Interviewer: How does a small helical binder grip a surface where arginines and lysine sit among hydroxyl groups and exposed aromatic rings? That is the problem posed by this site on a phage head-tail adaptor.

The target sequence is: MRLHEDFGFFKREKIDDGMGNFYGKWVMKFRTKAAITYRQGSETVQASRLEGKQPAFLSIRRFSSAEDITTDWCCCNMRDTEFDQKTGNFKGAVYNIRAINLEPSNRQYYRLTLEGGVAIG

The starting minibinder is: GPPVTKAQIDRLEEKNRAIATRLNDPDNPLVQEVYGFLEAKDNGELSSEELRAQFDRAADAVDARLAELDAQ

A model of the two together, with the target as the first chain:
């Protein structure tokens, strides 16, 4: 499989502000090469596009840190979206992760079901 | 020399991801070169001799880069 995209994966973590308060902040856990396929052709997928959502599949290689991904994480294409590590903020498109499965044709890869254009978190 | 094992490949890839994450730079030449090697291996494009040689160079470069980053 050829993985041409460069994706960052982020978890919202509790950060102590030093005064006994906590706030949530996106933290990059890793970045990896990926292949993205924008979904078309199903009635459900077409309905999501009409609502301004971007349904997609993302293929990444399996590795130990990728086993930690949950549907509370988000991801973005690191060439298209800026991430500020100091603030935990994004500038550009961000994808919610809706499902994590193995690729049917090759169990060495995860297939992630993504949805863009929705609120993360 | 002995064949490159899956565990060795997995550790190399993990280290390369750590570098990519710390640098936050998708165009970093080392990160790109190591991913290119991994892709060529996955696609069966390397002889056993090429695989051993490229793995050894990538592992040394990745270890050196991590040591450099850890010293900062």
């Amino acid at each position: 499989m050829r993985l041409h995209e460069d994706f960052g994966f982020f978890k919202r973590e509790k950060i102590d502000d030093g005064m006994g308060n906590f706030y949530g902040k996106w933290v990059m856990k890793f970045r990896t090469k990926a292949a993205i396929t924008y979904r078309q052709g199903s009635e459900t997928v077409q309905a999501s596009r009409l609502e301004g959502k971007q349904p997609a599949f993302l293929s990444i290689r399996r590795f130990s840190s990728a086993e930690d991904i949950t549907t509370d994480w988000c991801c973005c294409n690191m060439r298209d979206t800026e991430f500020d590590q100091k603030t935990g903020n994004f500038k550009g498109a961000v994808y919610n992760i809706r499902a994590i499965n193995l690729e049917p044709s090759n169990r060495q890869y995860y297939r992630l079901t993504l949805e863009g254009g929705v609120a993360i978190g | 020399g002995p064949p490159v094992t899956k565990a060795q490949i997995d550790r190399l890839e993990e280290k390369n991801r750590a570098i990519a994450t710390r640098l936050n730079d998708p165009d970093n030449p080392l990160v790109q070169e190591v991913y290119g090697f991994l892709e060529a291996k996955d696609n069966g494009e390397l002889s056993s001799e090429e695989l051993r040689a490229q793995f050894d160079r990538a592992a040394d470069a990745v270890d050196a880069r991590l040591a450099e980053l850890d010293a900062q």

Designer: It has to balance charge pairing, hydrogen bonding and nonpolar packing, since covering a polar group costs it its water. All structures here, and all verdicts on binding, are computed rather than measured. Each variant is compared with the parent sequence, meaning the best binder so far.

Interviewer: In the binder's first helix, E13 forms a salt bridge with target R61, R17 touches target T32 and F63, and A20 rests on target R31. Can I order E13F, R17Q and A20I together without losing binding?

Designer: Yes, predicted binding improves greatly, and this becomes the parent sequence. The binder shifts: F13 lies against target R61 and F63, Q17 hydrogen-bonds to target T32 and the R31 backbone, and I20 meets target R31. Added nonpolar packing and removing a positive charge near target R61 may both help, though this variant cannot apportion credit.

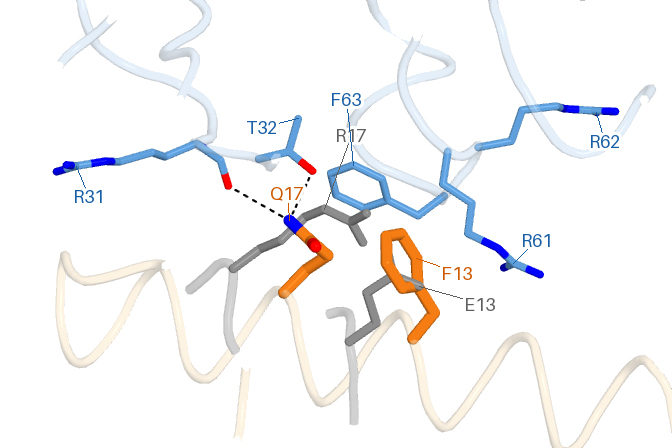
R17Q and E13F beside target R31, T32, R61 and F63, with old side chains gray, new ones orange and target residues blue. Each close-up shows one of several predicted models, with close polar atoms joined by dashes; the text follows the consensus of the predictions, so the two can differ.

Interviewer: Binder K41, in the second helix, has no lasting contact with the target. Would K41L be worth keeping?

Designer: Yes, binding is predicted to improve, so it joins the parent sequence. L41 only grazes target R61, so the benefit may come less from packing than from removing a positive charge near that arginine.

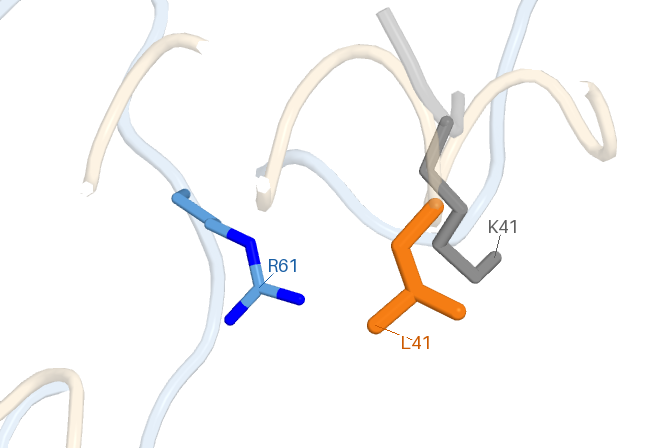
K41L beside target R61.

Interviewer: Binder E39, on the same helix, touches target M1 and hydrogen-bonds to its backbone. Is E39Y positive, negative or null for affinity?

Designer: Negative, by prediction. Y39 lies against target M1 and R2, but that packing apparently fails to repay the lost hydrogen bond and negative charge.

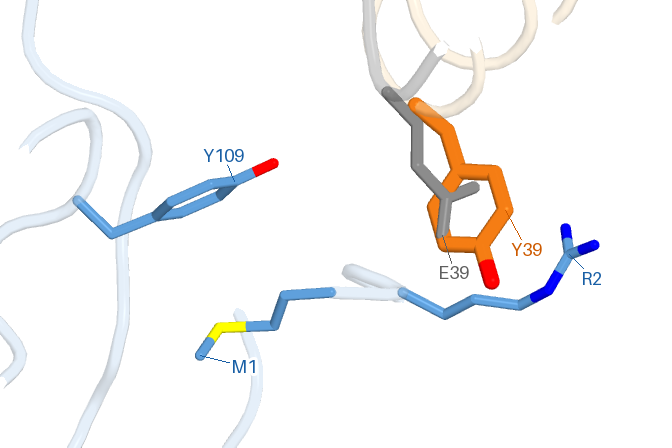
E39Y beside target M1, R2 and Y109.

Interviewer: Binder F13 contacts target R61 and F63, Q17 contacts target T32 and F63, and I20 contacts target R31 and K33. How do F13E, Q17Y and A20I's reversal, I20A, affect the bound state?

Designer: The modelled bound state is strongly destabilised, with no reliable placement of the binder. Losing two nonpolar side chains while crowding position 17 could explain it, but the effects are entangled.

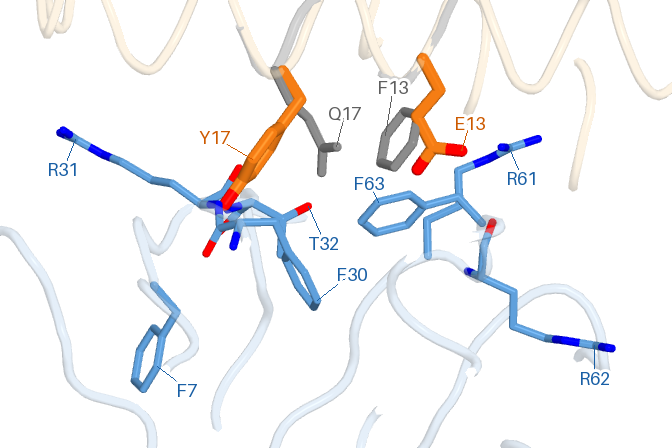
Q17Y and F13E, laid onto the parent's pose, near target R31, T32, R61 and F63.

Interviewer: Binder Q17 hydrogen-bonds to target T32 and leans on target F63. If I introduce Q17D, what happens to binding?

Designer: Predicted binding decreases sharply. D17 keeps a bond to target T32 but loses F63, and some second-helix contacts disappear. Aspartate may be too short, and too charged, to serve both neighbours.

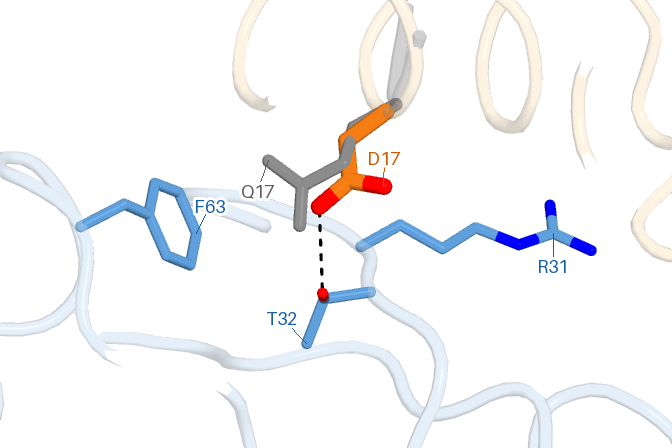
Q17D beside target R31, T32 and F63.

Interviewer: Binder L38 rests on target R61, L41 brushes it, and E39 holds target M1. Does combining L38P, E39D and L41F gain or lose affinity?

Designer: It loses a great deal of predicted affinity. P38 still touches target R61 and D39 still bonds to the target M1 backbone, but F41 finds no stable partner, and binder D42 lets go of target N106 and Q108. Proline may distort the helix, although its effect is not isolated.

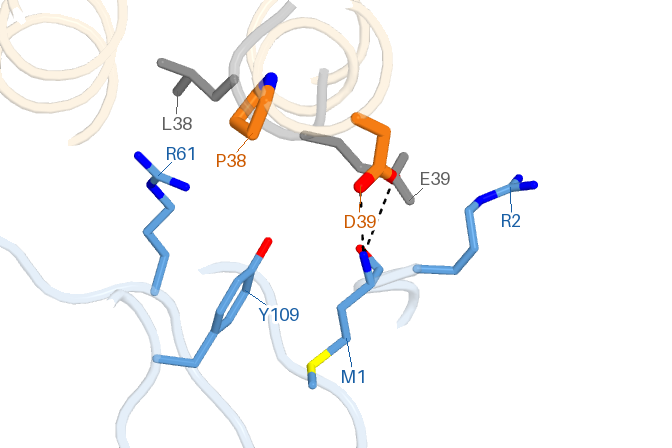
E39D and L38P beside target M1, R2, R61 and Y109.

Interviewer: The binder's F13 ring lies against target R61 and F63. Can I safely order F13E alone?

Designer: No, binding is expected to drop. E13 regains its salt bridge with target R61 but gives up F63, and binder Y35 and D42 lose hydrogen bonds. A ring spanning both target residues seems worth more than the charge pair.

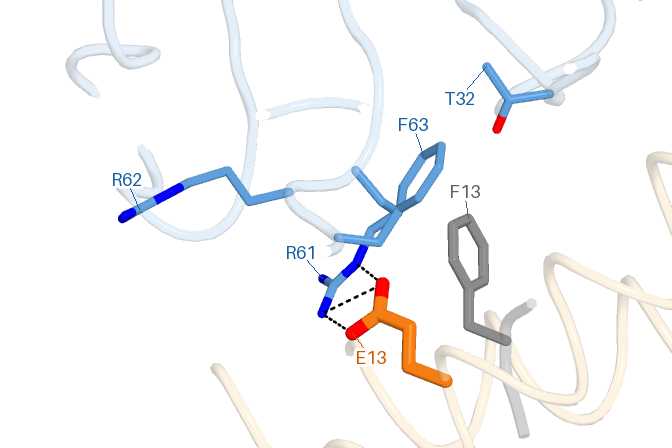
F13E beside target T32, R61 and F63.

Interviewer: Binder E14 touches target F63, and T21 skims target R31. On the second helix, Y35 nestles against target L3, T32 and K33. Would E14A, T21Y and Y35K be worth adopting together?

Designer: No, computed binding declines steeply, and no dependable arrangement emerges. Replacing Y35 with a positive charge beside target K33 is a plausible cause, but either other change could contribute.

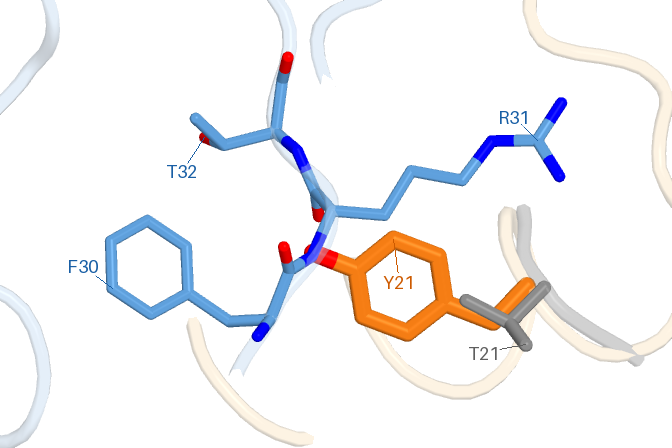
T21Y, laid onto the parent's pose, near target F30, R31 and T32.

Interviewer: Binder loop residue D27 pairs with target K33 and R79. L38 touches target R61, while D42 forms a salt bridge with it and contacts target N106, Q108 and Y109. How do you rate D27G, L38D and D42E together?

Designer: Strongly negative for predicted affinity. Binder D38 and D10 now pair with target R61, but G27 and E42 hold nothing consistently. The new salt bridges apparently cannot replace what the original aspartates supply.

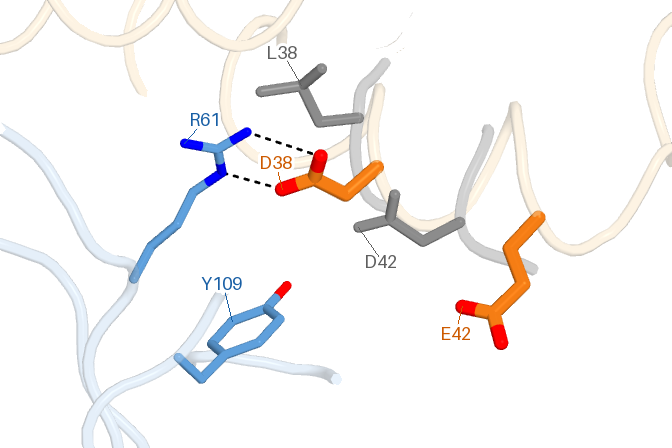
D42E and L38D near target R61 and Y109, with the parent laid onto the new pose.

Interviewer: Binder E14 sits against target F63. What does E14D do to the bound state?

Designer: It is greatly destabilised in the prediction. D14 hydrogen-bonds to target S64 but leaves F63, while binder I20 and P26 lose target K33. The shorter side chain may draw the binder into a poorer fit.

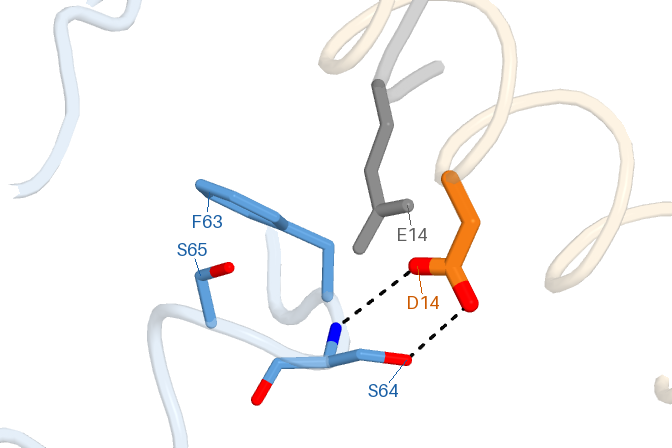
E14D beside target F63, S64 and S65.

Interviewer: Binder Y35 lies against target L3 and K33, hydrogen-bonding to target T32 and the K33 backbone. Suppose I introduce Y35R. What happens?

Designer: Expected binding falls steeply, and the binder has no trustworthy position. Arginine probably cannot reproduce the fit of the ring and hydroxyl, and it brings positive charge toward target K33.

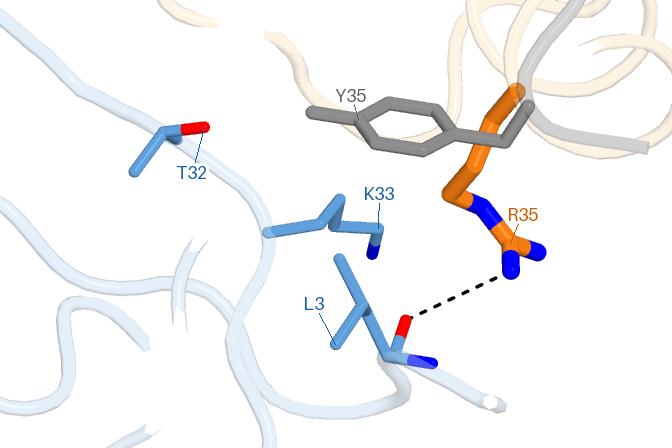
Y35R beside target L3, T32 and K33.

Interviewer: Binder I9, in the first helix, makes only glancing contact with target R61. Does I9V gain or lose affinity?

Designer: It loses predicted affinity. V9 grazes the same arginine, so the local contacts do not explain it. Elsewhere, binder D42 loses target N106 and Q108, which suggests an indirect effect.

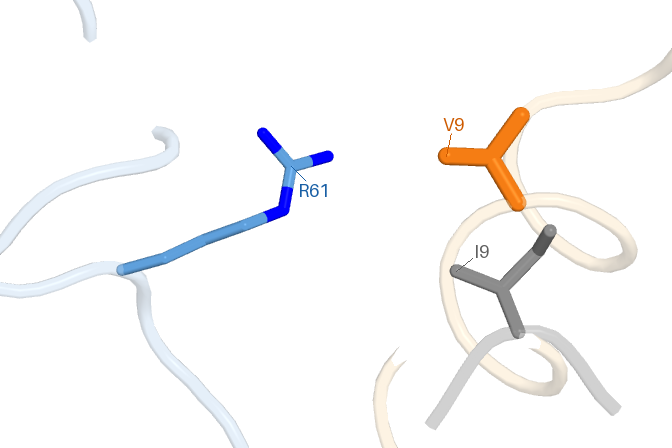
I9V beside target R61.

Interviewer: Binder Q17 spans target T32 and F63. Could I order Q17W without sacrificing binding?

Designer: No, a large drop is predicted, with no convincing docked structure. Tryptophan is probably too bulky for the space that glutamine occupies.

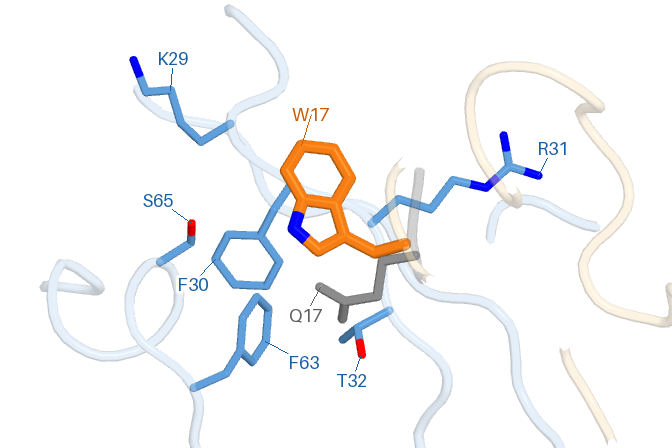
Q17W beside target F30, R31, T32 and F63.

Interviewer: With those same glutamine contacts at stake, would Q17E be worth keeping?

Designer: No, modelled binding declines, though less than with aspartate. E17 still bonds to target T32 but loses F63. Since glutamate matches glutamine in length, the neutral amide itself seems to matter.

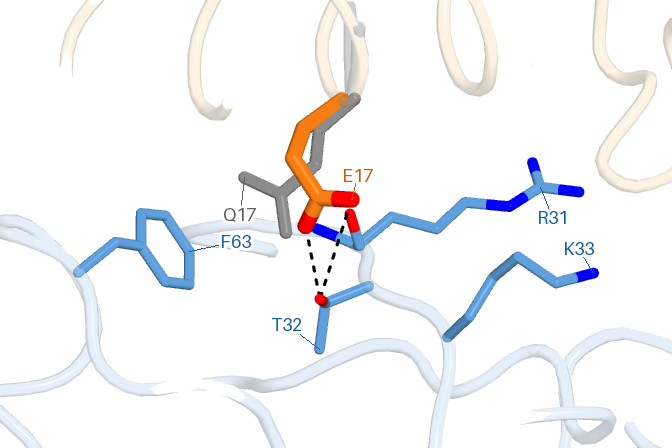
Q17E beside target R31, T32, K33 and F63.

Interviewer: In the binder's loop, P26 rests on target D6, and its backbone hydrogen-bonds to target K33. Is P26D positive, negative or null?

Designer: Very negative for computed affinity. D26 forms salt bridges with target R31, K33 and R79, but sits near the like charge of target D6, and binder D27 loses its pairing with target K33. Repulsion and a more flexible loop may outweigh the gains.

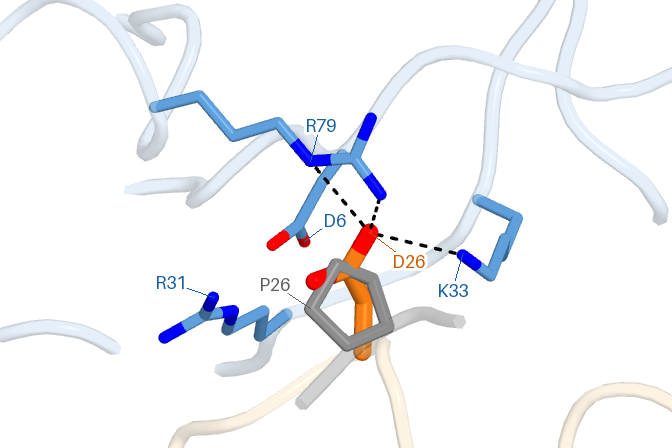
P26D beside target D6, R31, K33 and R79.

Interviewer: Binder E14 leans on target F63. How would you characterise the impact of E14K on the bound state?

Designer: It is predicted to be stabilised, and K14 enters the parent sequence. Lysine keeps target F63 and adds a hydrogen bond to target S64, although binder Q17 and I20 lose some packing. Its long chain may let it reach both, where aspartate manages only the serine.

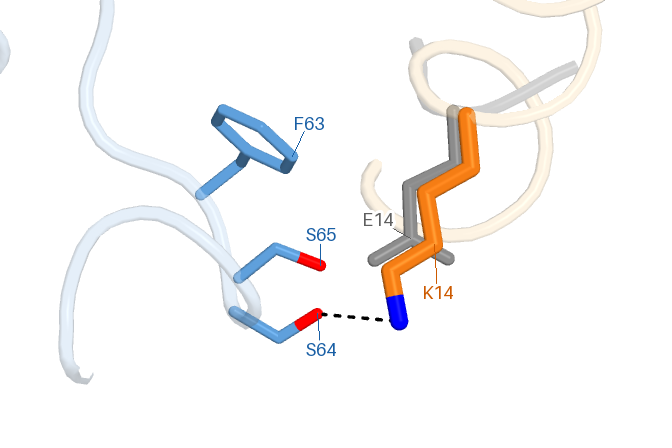
E14K beside target F63, S64 and S65.

Interviewer: In this parent sequence, binder Q17 still bonds to target T32 and touches F63. What happens if I introduce Q17D here?

Designer: Predicted binding decreases greatly. This time D17 keeps target F63 but abandons T32, bonding instead to target S64 and the S65 backbone. In both backgrounds, aspartate seems unable to hold the threonine and the ring together.

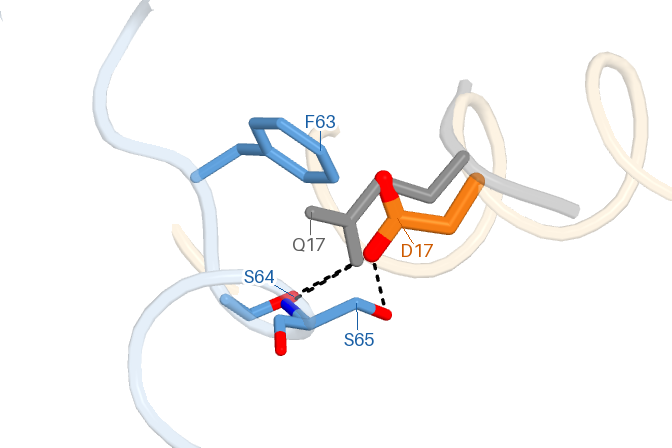
Q17D near target F63, S64 and S65, with the parent laid onto the new pose.

Interviewer: Which design comes out best overall?

Designer: The one carrying E13F, E14K, R17Q, A20I and K41L. It is predicted to bind far better than the start, and its interface is modelled with confidence.

Its sequence is: GPPVTKAQIDRLFKKNQAIITRLNDPDNPLVQEVYGFLEALDNGELSSEELRAQFDRAADAVDARLAELDAQ

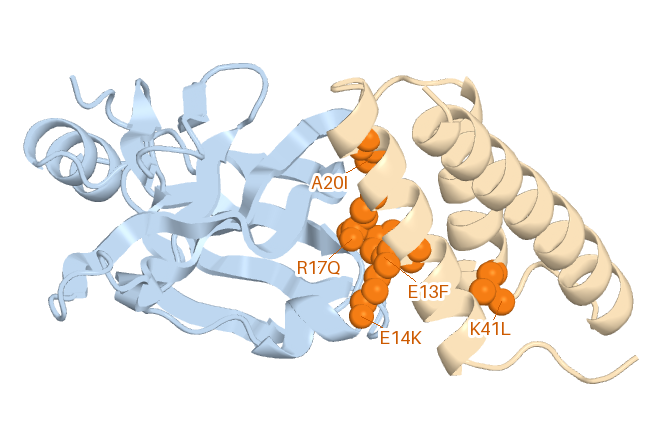
The whole final complex, with the target pale blue, the binder pale orange and side chains that differ from the start as orange spheres.

Interviewer: So what does this target want from a binder?

Designer: On the first helix, the predictions favor an aromatic ring at 13 against target R61 and F63, a long side chain such as lysine at 14 reaching target F63 and S64, and neutral glutamine at 17 linking target T32 and F63. Isoleucine at 20 covers target R31, though its own contribution is never isolated. In the loop, they favor proline at 26, beside an aspartate at 27 that pairs with target K33 and R79.

On the second helix, they favor tyrosine at 35 for both packing and hydrogen bonds, glutamate at 39 by target M1, and leucine over lysine at 41. Binder L38 and D42 engage target R61, though the evidence for them, as for D27, comes from combined changes.

The predictions argue against bulky rings or acids at 17, positive charge at 35, and shortening 9 or 14. They also discourage adding acids merely because the site is basic: at 13 and 26, new salt bridges come with weaker predicted binding than the nonpolar residues they replace.